# Minibinder design against a DUF2958 domain-containing protein

The target is a DUF2958 domain-containing protein from the Terrabacteria group.

Target sequence: MKPEKRETQHPEPLLDQASRERLPKLYSNEKIGLNALAQVKLFSPSSNWTWYASEASAAMNDGTYKSLNEVDANDPNIQDVIFFGLVNGFELELGYFSLLELEGIGGGLQIPIERDRHFTPTTLHDLQDKHRNERAGGDE

Starting binder sequence: MRRRRFVGVFPRPPEDPDDDHFNVRIFAIGDDDGDPVPLDDEEEERALERADRLIRFLREARRAR

The two are predicted to dock like this:
């Protein structure tokens, strides 16, 4: 009989293997624009900031880039992962953002960024409409 | 006690797909909606360094797409 394991709270990685497999490399969705599916939602529990990623590439230490499917998640030569998607922050904008930067949030008074495990892939267009409605003050 | 905050660097896609110029948005995450707090010199310098690195990466990735 195995004794009850006391769970240490390991931080969940912001980008798990399933998410890495769904994210095509940067620029892959240029031709379909806002019809691209956001595959991952990251959010700040202590603010309204939300990041939706539809594309990602690994930035390698030698200055090259690779699809997330071309590298092992534990490859020590990965310098960062760069996303493209929709950012709901001070403004609602399409843009690029860094996994390493998001992972650095947390400490002091800030709570770490989390991945929404219940997020269903959704087009950038629909997410944009959703947040535009919310930012317009929401209905009574 | 001094408040620690995250300053994000967010390049935007160029309007012209042949243009390599990325306009960069820099925001402190967690600012009040209506009153962003200005960056101090250290925050700005770090943000600009990160922006330069990120833009170079984006240009290389674009050439190889």
């Amino acid at each position: 009989m195995k004794p009850e394991k006391r769970e240490t709270q390991h931080p969940e990685p912001l980008l798990d293997q399933a998410s890495r497999e769904r994210l095509p490399k940067l620029y892959s969705n240029e031709k379909i624009g806002l019809n691209a599916l956001a595959q991952v939602k990251l959010f700040s529990p202590s603010s309204n900031w939300t990041w939706y990623a539809s594309e990602a590439s690994a930035a390698m230490n030698d200055g090259t880039y690779k699809s997330l499917n071309e590298v092992d998640a534990n490859d020590p030569n990965i310098q960062d992962v760069i996303f493209f998607g929709l950012v709901n922050g001070f403004e609602l904008e399409l843009g690029y953002f860094s996994l390493l930067e998001l992972e650095g949030i947390g400490g002091g008074l800030q709570i770490p960024i989390e991945r929404d495990r219940h997020f269903t892939p959704t087009t950038l267009h629909d997410l944009q409409d959703k947040h535009r409605n919310e930012r317009a003050g929401g209905d009574e | 006690m001094r408040r620690r905050r995250f300053v994000g660097v967010f390049p935007r896609p160029p309007e012209d797909p042949d243009d390599d110029h990325f306009n960069v948005r820099i925001f402190a995450i967690g600012d009040d909606d209506g009153d962003p707090v200005p960056l101090d010199d250290e925050e700005e310098e770090r943000a600009l360094e990160r922006a330069d690195r990120l833009i170079r990466f984006l240009r290389e990735a674009r050439r190889a797409r």

All structures here are computer models, and every effect on binding is predicted from them rather than measured.

1. R5L with R65N leaves predicted binding essentially unchanged, and the starting design remains the reference. Binder position 5, in a loop, only grazes the target with either residue. At the binder's C-terminus, Arg65 rests on target Tyr27 and forms a salt bridge with Glu30, whereas Asn65 hydrogen-bonds to the backbone of target Leu26. Binder Phe6 also gains contacts while Phe10 and Pro11 lose some, so the changes may offset one another.

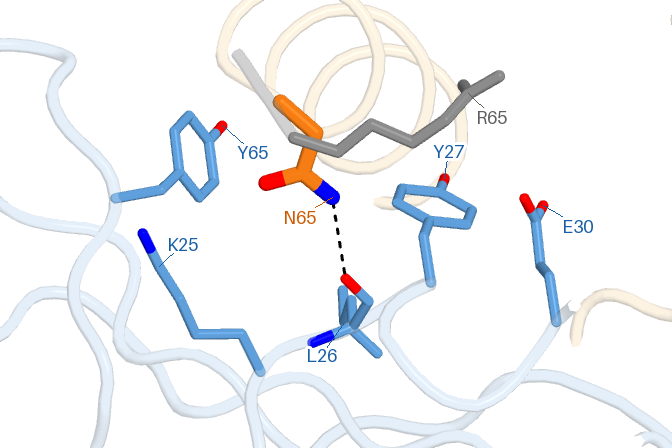
R65N beside target Leu26, Tyr27 and Glu30, with the old side chain in gray, the new one in orange and target residues in blue. These views use one predicted model apiece and draw its polar contacts as dashes; some don't hold up in repeat predictions, and the text doesn't count them.

2. F6H gives a far better predicted binder and becomes the reference. In the binder's N-terminal loop, Phe6 lies against Glu101 and Ile105 of a target helix; His6 keeps only the packing with Ile105. A smaller, polar ring may suit a site bordered by a carboxylate. Binder Ile29 also reaches Ile105, and the backbone of binder Asp31 hydrogen-bonds to target Trp49.

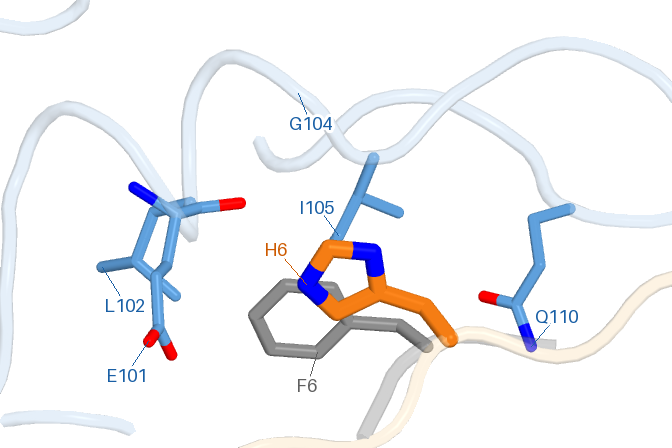
F6H near target Glu101 and Ile105.

3. With F10I and F27Y, computed binding goes up, and both mutations enter the reference. On the binder's first strand, Phe10 touches target Trp49 and Phe97, while Ile10 settles against Val87 and Gly95. On the second strand, Tyr27 keeps the contact of Phe27 with target Trp49, exchanges Phe90 for Trp51 and hydrogen-bonds to Glu101. A branched strand residue and an added hydroxyl are both plausible benefits, but their effects cannot be separated.

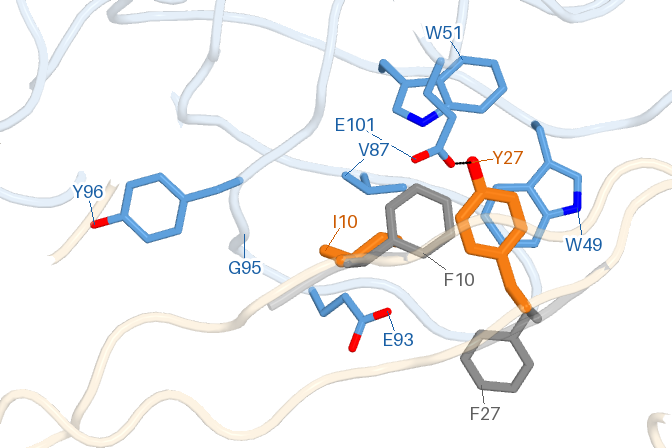
F10I and F27Y among target Trp49, Trp51, Val87, Gly95 and Glu101.

4. G8Q with A61V makes no appreciable difference to computed binding, and neither is kept. Gly8, on the binder's first strand, scarcely meets the target, whereas Gln8 lies across target Trp49 and Trp51 and hydrogen-bonds to the latter. In the binder helix, Val61 adds contact with target Tyr27 but lacks the backbone hydrogen bond of Ala61 to Tyr65. Binder Arg25 also loses its salt bridge with target Glu93, so gains and losses may cancel.

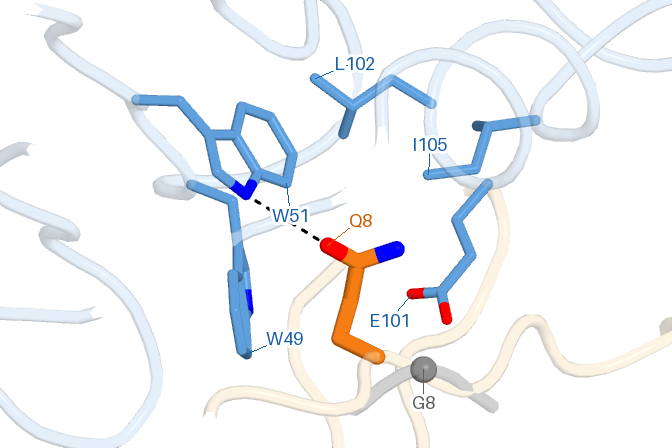
G8Q beside target Trp49 and Trp51.

5. H6T with G8Y is expected to bind about as well as the reference, which stands. Binder His6 now both touches and hydrogen-bonds to target Glu101; Thr6 retains only the contact with Ile105. Binder Tyr8 covers target Trp49, Trp51 and Ile105. This added aromatic surface may compensate for the loss of hydrogen bonds to Glu101 from both His6 and the backbone of binder Val9.

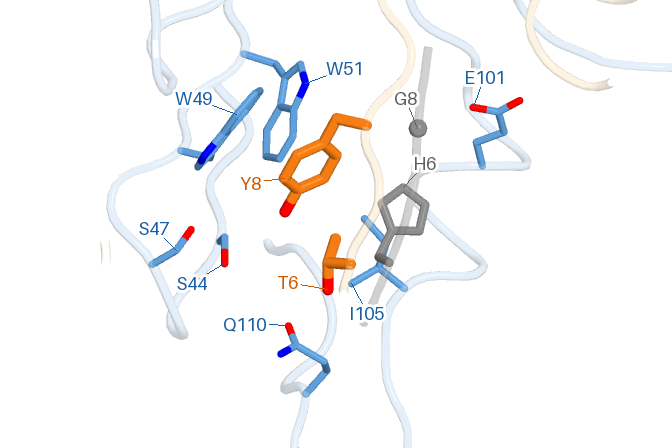
H6T and G8Y near target Trp49, Trp51, Glu101 and Ile105.

6. R4E with L58Y yields a far poorer predicted binder and is set aside. In the reference, the backbone of binder Arg4 hydrogen-bonds to target Gln110. Leu58, in the binder helix, sits against target Tyr96 and makes a backbone hydrogen bond to target Tyr27. The variant cannot be placed reliably on the target, so its contacts are unknown. Crowding at position 58 and charge reversal near an acidic surface are both possible causes.

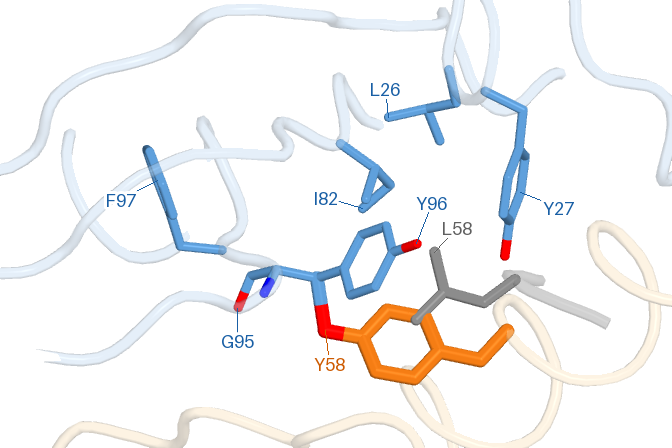
L58Y near target Leu26, Tyr27 and Tyr96.

7. G8Q alone leaves computed binding level and is not adopted. Binder Gln8 again spans target Trp49 and Trp51, this time hydrogen-bonding to both Trp51 and Glu101. Binder Arg12 gains a salt bridge with target Glu91, but Arg25 loses its hold on Glu91 and Glu93. Filling the space beside a glycine can therefore add contacts without a net predicted benefit.

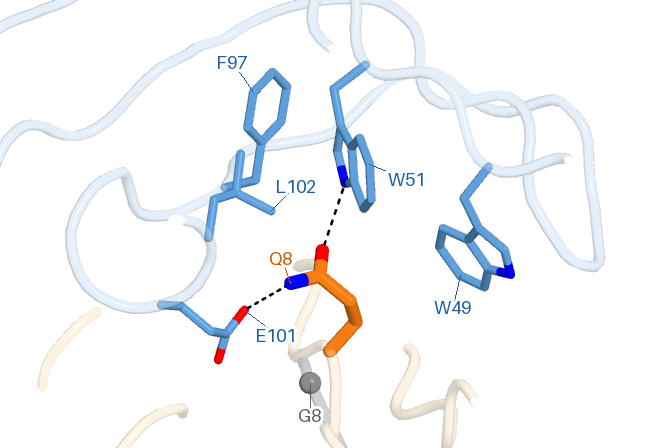
G8Q with target Trp49, Trp51 and Glu101.

8. R5Q is expected to be a weaker binder, so Arg5 stays. Both residues in this binder loop merely brush target Gln110, and the contacts do not explain the decline. Arginine might offer long-range attraction to the acidic target, but neutral leucine is tolerated here alongside R65N in trial 1, which leaves that explanation uncertain.

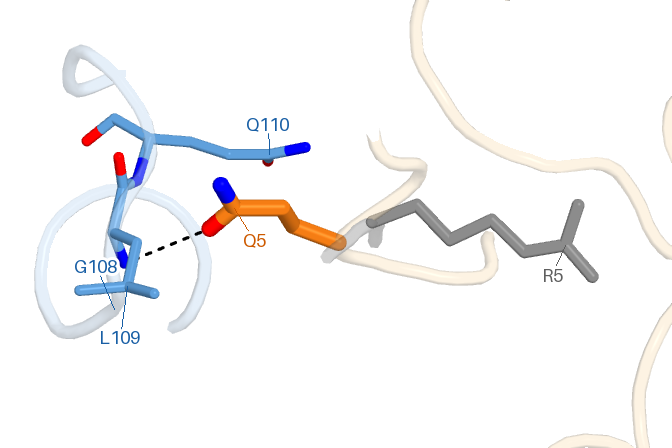
R5Q near target Leu109 and Gln110.

9. Computed binding goes down with P11V, and the reference is unchanged. Pro11, on the binder's first strand, pairs with the backbone of target Tyr96 and also nestles against that residue. Val11 preserves the hydrogen bond but not the packing. Binder Pro13 loses target Leu94 and Phe22 loses Tyr96, suggesting that proline helps position the adjoining loop.

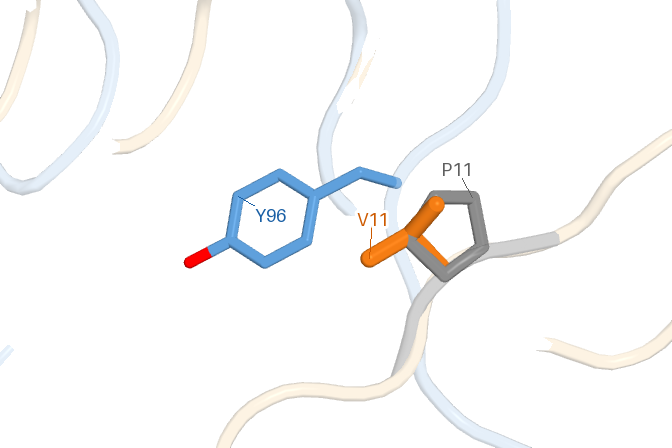
P11V beside target Tyr96.

10. E60R has no clear effect on predicted binding and is not carried forward. Glu60, in the binder helix, is barely in reach of target Gly63, whereas Arg60 hydrogen-bonds to its backbone. Binder Phe57 meanwhile loses contact with target Leu26. A hydrogen bond at the rim, where water can compete, probably contributes little.

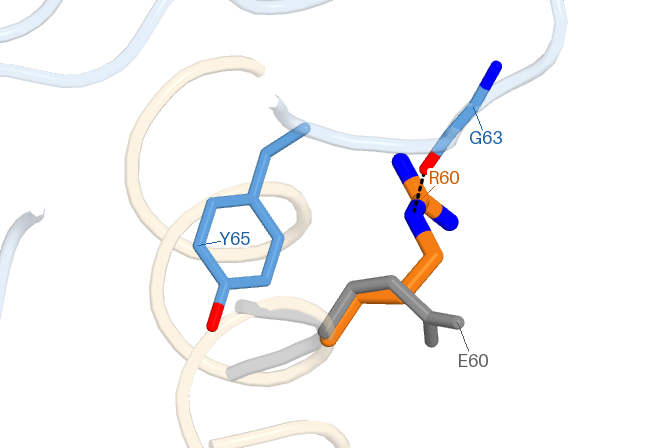
E60R near target Gly63 and Tyr65.

11. R5F with H6Y is expected to be a much weaker binder and is discarded. Binder Phe5, like Arg5, hardly touches the target. Tyr6 abandons the histidine's site at target Glu101 and Ile105 for Trp49, Trp51 and Phe97, and the binder sits differently. Its Val9 now pairs with the backbone of target Tyr96, and its Ile10 leaves Val87 and Gly95. The strand appears to slip out of register, though either mutation could be responsible.

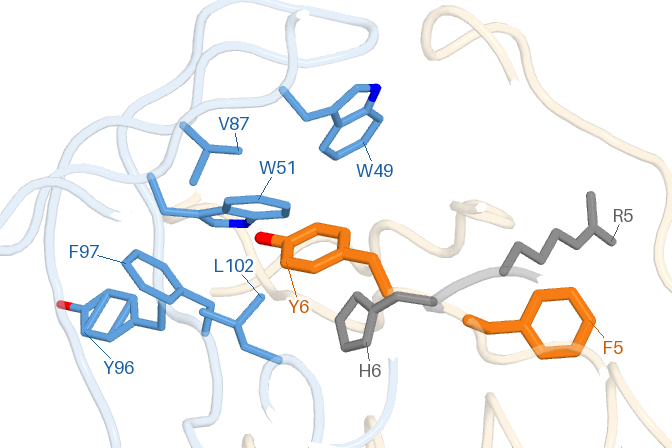
H6Y and R5F near target Trp49, Trp51 and Phe97, with the old binder superimposed on the new pose.

12. P11Y gives a poorer predicted binder, and Pro11 is retained. Unlike valine, binder Tyr11 keeps both the backbone hydrogen bond and the packing with target Tyr96. Yet binder Ile10 loses target Gly95, and Pro13 loses Phe84. Both replacements disturb Pro13, which suggests that the backbone constraint of Pro11 matters more than simply covering Tyr96.

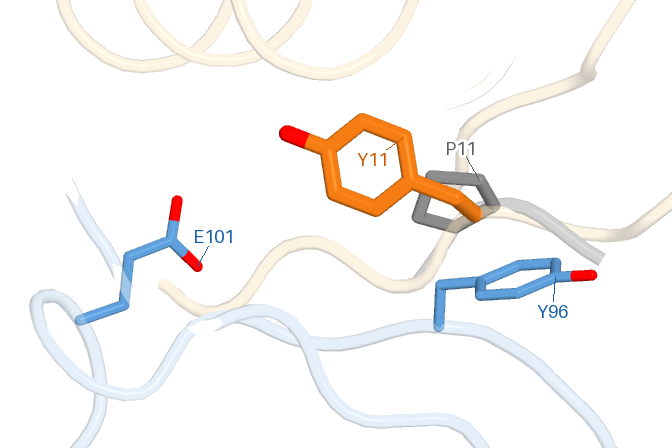
P11Y with target Tyr96 and Glu101.

13. With R12Y and L54K, computed binding goes down sharply, and neither is kept. Arg12, just beyond the binder's first strand, forms a salt bridge with target Glu93; Tyr12 only skims target Leu94, Gly95 and Tyr96. In the binder helix, Lys54 gives up the hydrophobic contact of Leu54 with target Ile82 for a salt bridge with Glu101. The new ion pair apparently cannot offset the losses, whose individual costs are unknown.

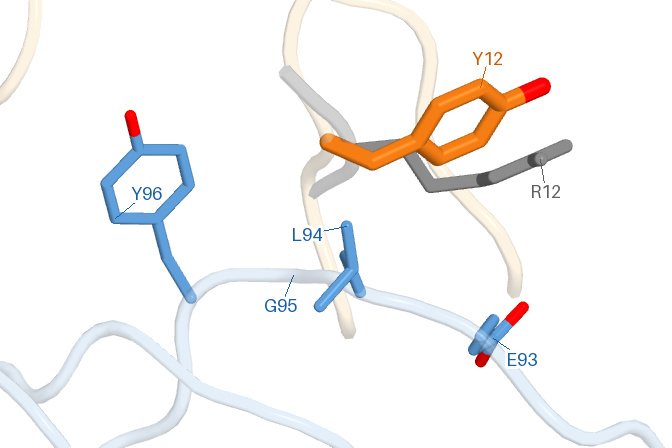
R12Y near target Glu93, Leu94, Gly95 and Tyr96.

14. V9H with R65E is a much poorer predicted binder, leaving the reference in place. Binder Val9 ordinarily hydrogen-bonds through its backbone to target Glu101, while Arg65 engages target Tyr27 and Glu30. No dependable binding arrangement emerges for the variant. Glu65 could repel Glu30, a penalty that the neutral asparagine of trial 1 would avoid, but His9 could also unsettle the strand.

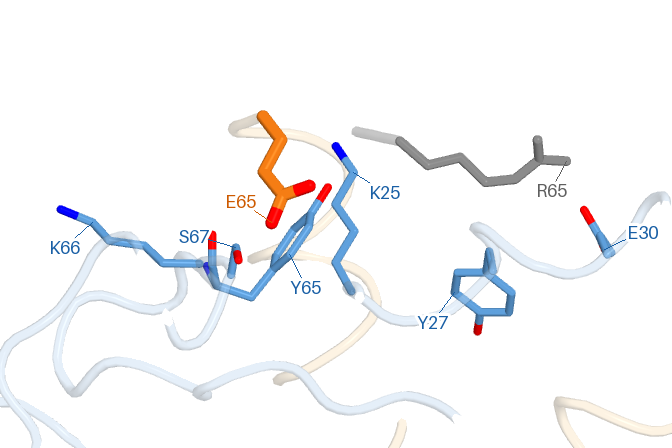
R65E near target Tyr27 and Glu30, with the variant superimposed on the earlier design's pose.

15. I10L with R50K holds predicted binding steady, and the reference remains. Binder Leu10 keeps the isoleucine's contacts with target Val87 and Gly95 and extends to Glu93, Tyr96 and Phe97. In the binder helix, the shorter Lys50 loses the salt bridge that Arg50 makes with target Glu101. The effects may balance, or both may be small.

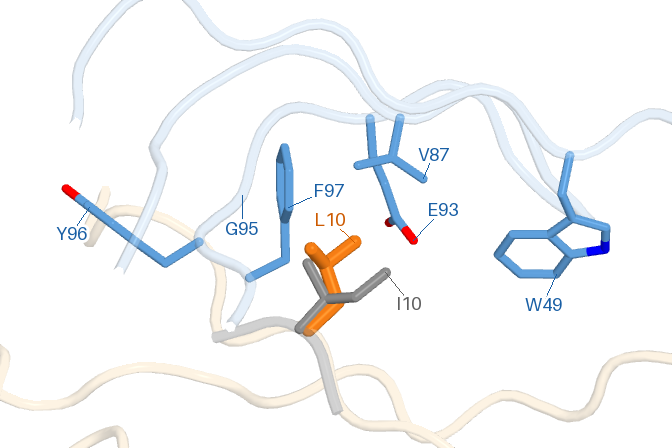
I10L among target Val87, Glu93, Gly95, Tyr96 and Phe97.

16. G8Q with P36R is expected to be a stronger binder and becomes the reference. Binder Gln8 once more lies over target Trp49 and Trp51, with a hydrogen bond to Trp51. Where binder Pro36 only grazes Phe90 in a target loop, Arg36 rests against it, as does binder Tyr27. Arginine's long, flat-ended side chain suits an aromatic partner. Since G8Q alone is neutral, P36R probably drives the gain, although it may need Gln8 to do so.

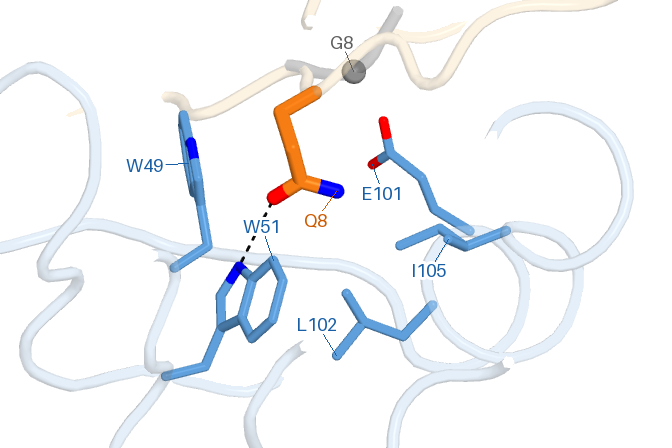
G8Q near target Trp49, Trp51 and Ile105.

17. Computed binding goes down steeply with G34Q and L58F, and both are dropped. Gly34, in a binder loop, makes only glancing contact with target Phe90, while binder Leu58 meets target Tyr27 and Tyr96. The variant's position on the target is too uncertain to interpret. As in trial 6, an aromatic ring at position 58 accompanies a large decline, hinting at limited room, but the loop may also need its flexible glycine.

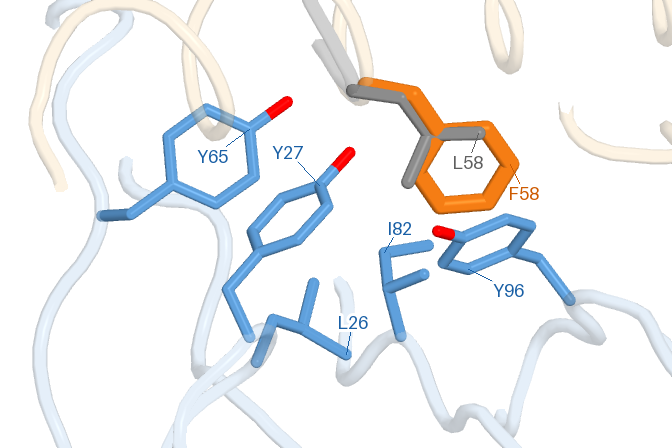
L58F near target Tyr27, Ile82 and Tyr96.

18. R4Y with A64V is a far poorer predicted binder and is not retained. Binder Arg4 only brushes target Gly107, whereas Tyr4 lies against Glu101 and Ile105 and hydrogen-bonds to the Glu101 backbone. Val64, at the end of the binder helix, adds just a faint contact with target Tyr65. The binder moves, its His6 leaving Ile105 and its Gln8 losing Trp49 and the hydrogen bond to Trp51. Tyr4 may displace His6, though A64V cannot be excluded.

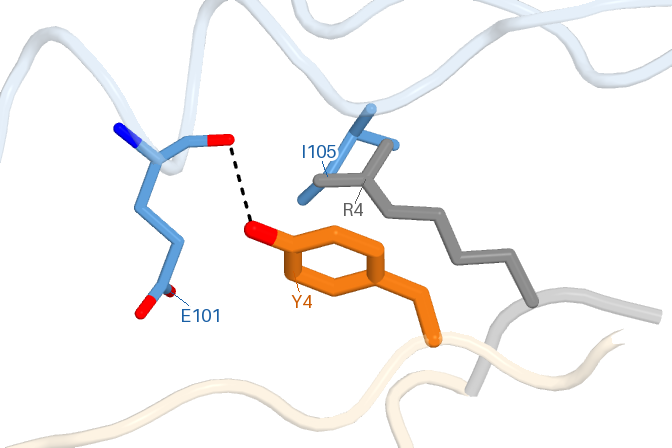
R4Y near target Glu101 and Ile105, with the old binder superimposed on the new pose.

The best design overall comes from trial 16 and carries F6H, G8Q, F10I, F27Y and P36R. It is expected to be a far stronger binder than the starting design, and its interface is modelled with confidence.

Final binder sequence: MRRRRHVQVIPRPPEDPDDDHFNVRIYAIGDDDGDRVPLDDEEEERALERADRLIRFLREARRAR

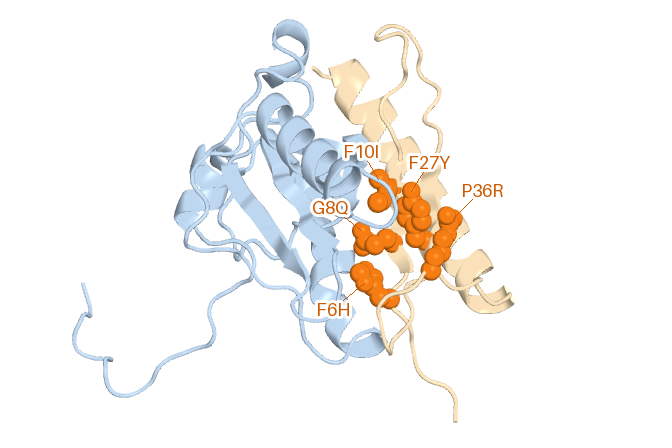
The final complex, with the target in pale blue, the binder in pale orange and the side chains that differ from the start as orange spheres.

The predictions favor a binder strand paired with the backbone of target Tyr96, with proline at binder position 11 and Pro13 resting on target Phe84, Leu94 and Tyr96. Binder position 10 suits isoleucine, or possibly leucine, against target Val87 and Gly95. Histidine is preferred to phenylalanine at position 6, beside target Ile105. The target's aromatic patch of Trp49, Trp51 and Phe90 is best covered by binder Gln8, Tyr27, Ile29 and Arg36 together, although Gln8 brings no predicted gain alone.

Along the binder helix, the favored design places hydrophobic Leu54 against target Ile82, Phe57 against Ala59, Tyr65 and Ile82, and Leu58 against Tyr96. Binder Arg12, Arg50 and Arg65 pair with target Glu93, Glu101 and Glu30, respectively, though the last two bridges can be lost in double mutants without a net predicted cost.

The predictions argue against replacing binder Pro11 with valine or tyrosine, or Arg5 with glutamine. On the less certain evidence of paired mutations, they also disfavor aromatic residues at binder position 58, tyrosine at 4 or 12, added aromatic bulk at 5 and 6, lysine at 54, and glutamate at 4 or 65. Extra contacts appear worthwhile only when they leave the strand pairing and the existing packing in place.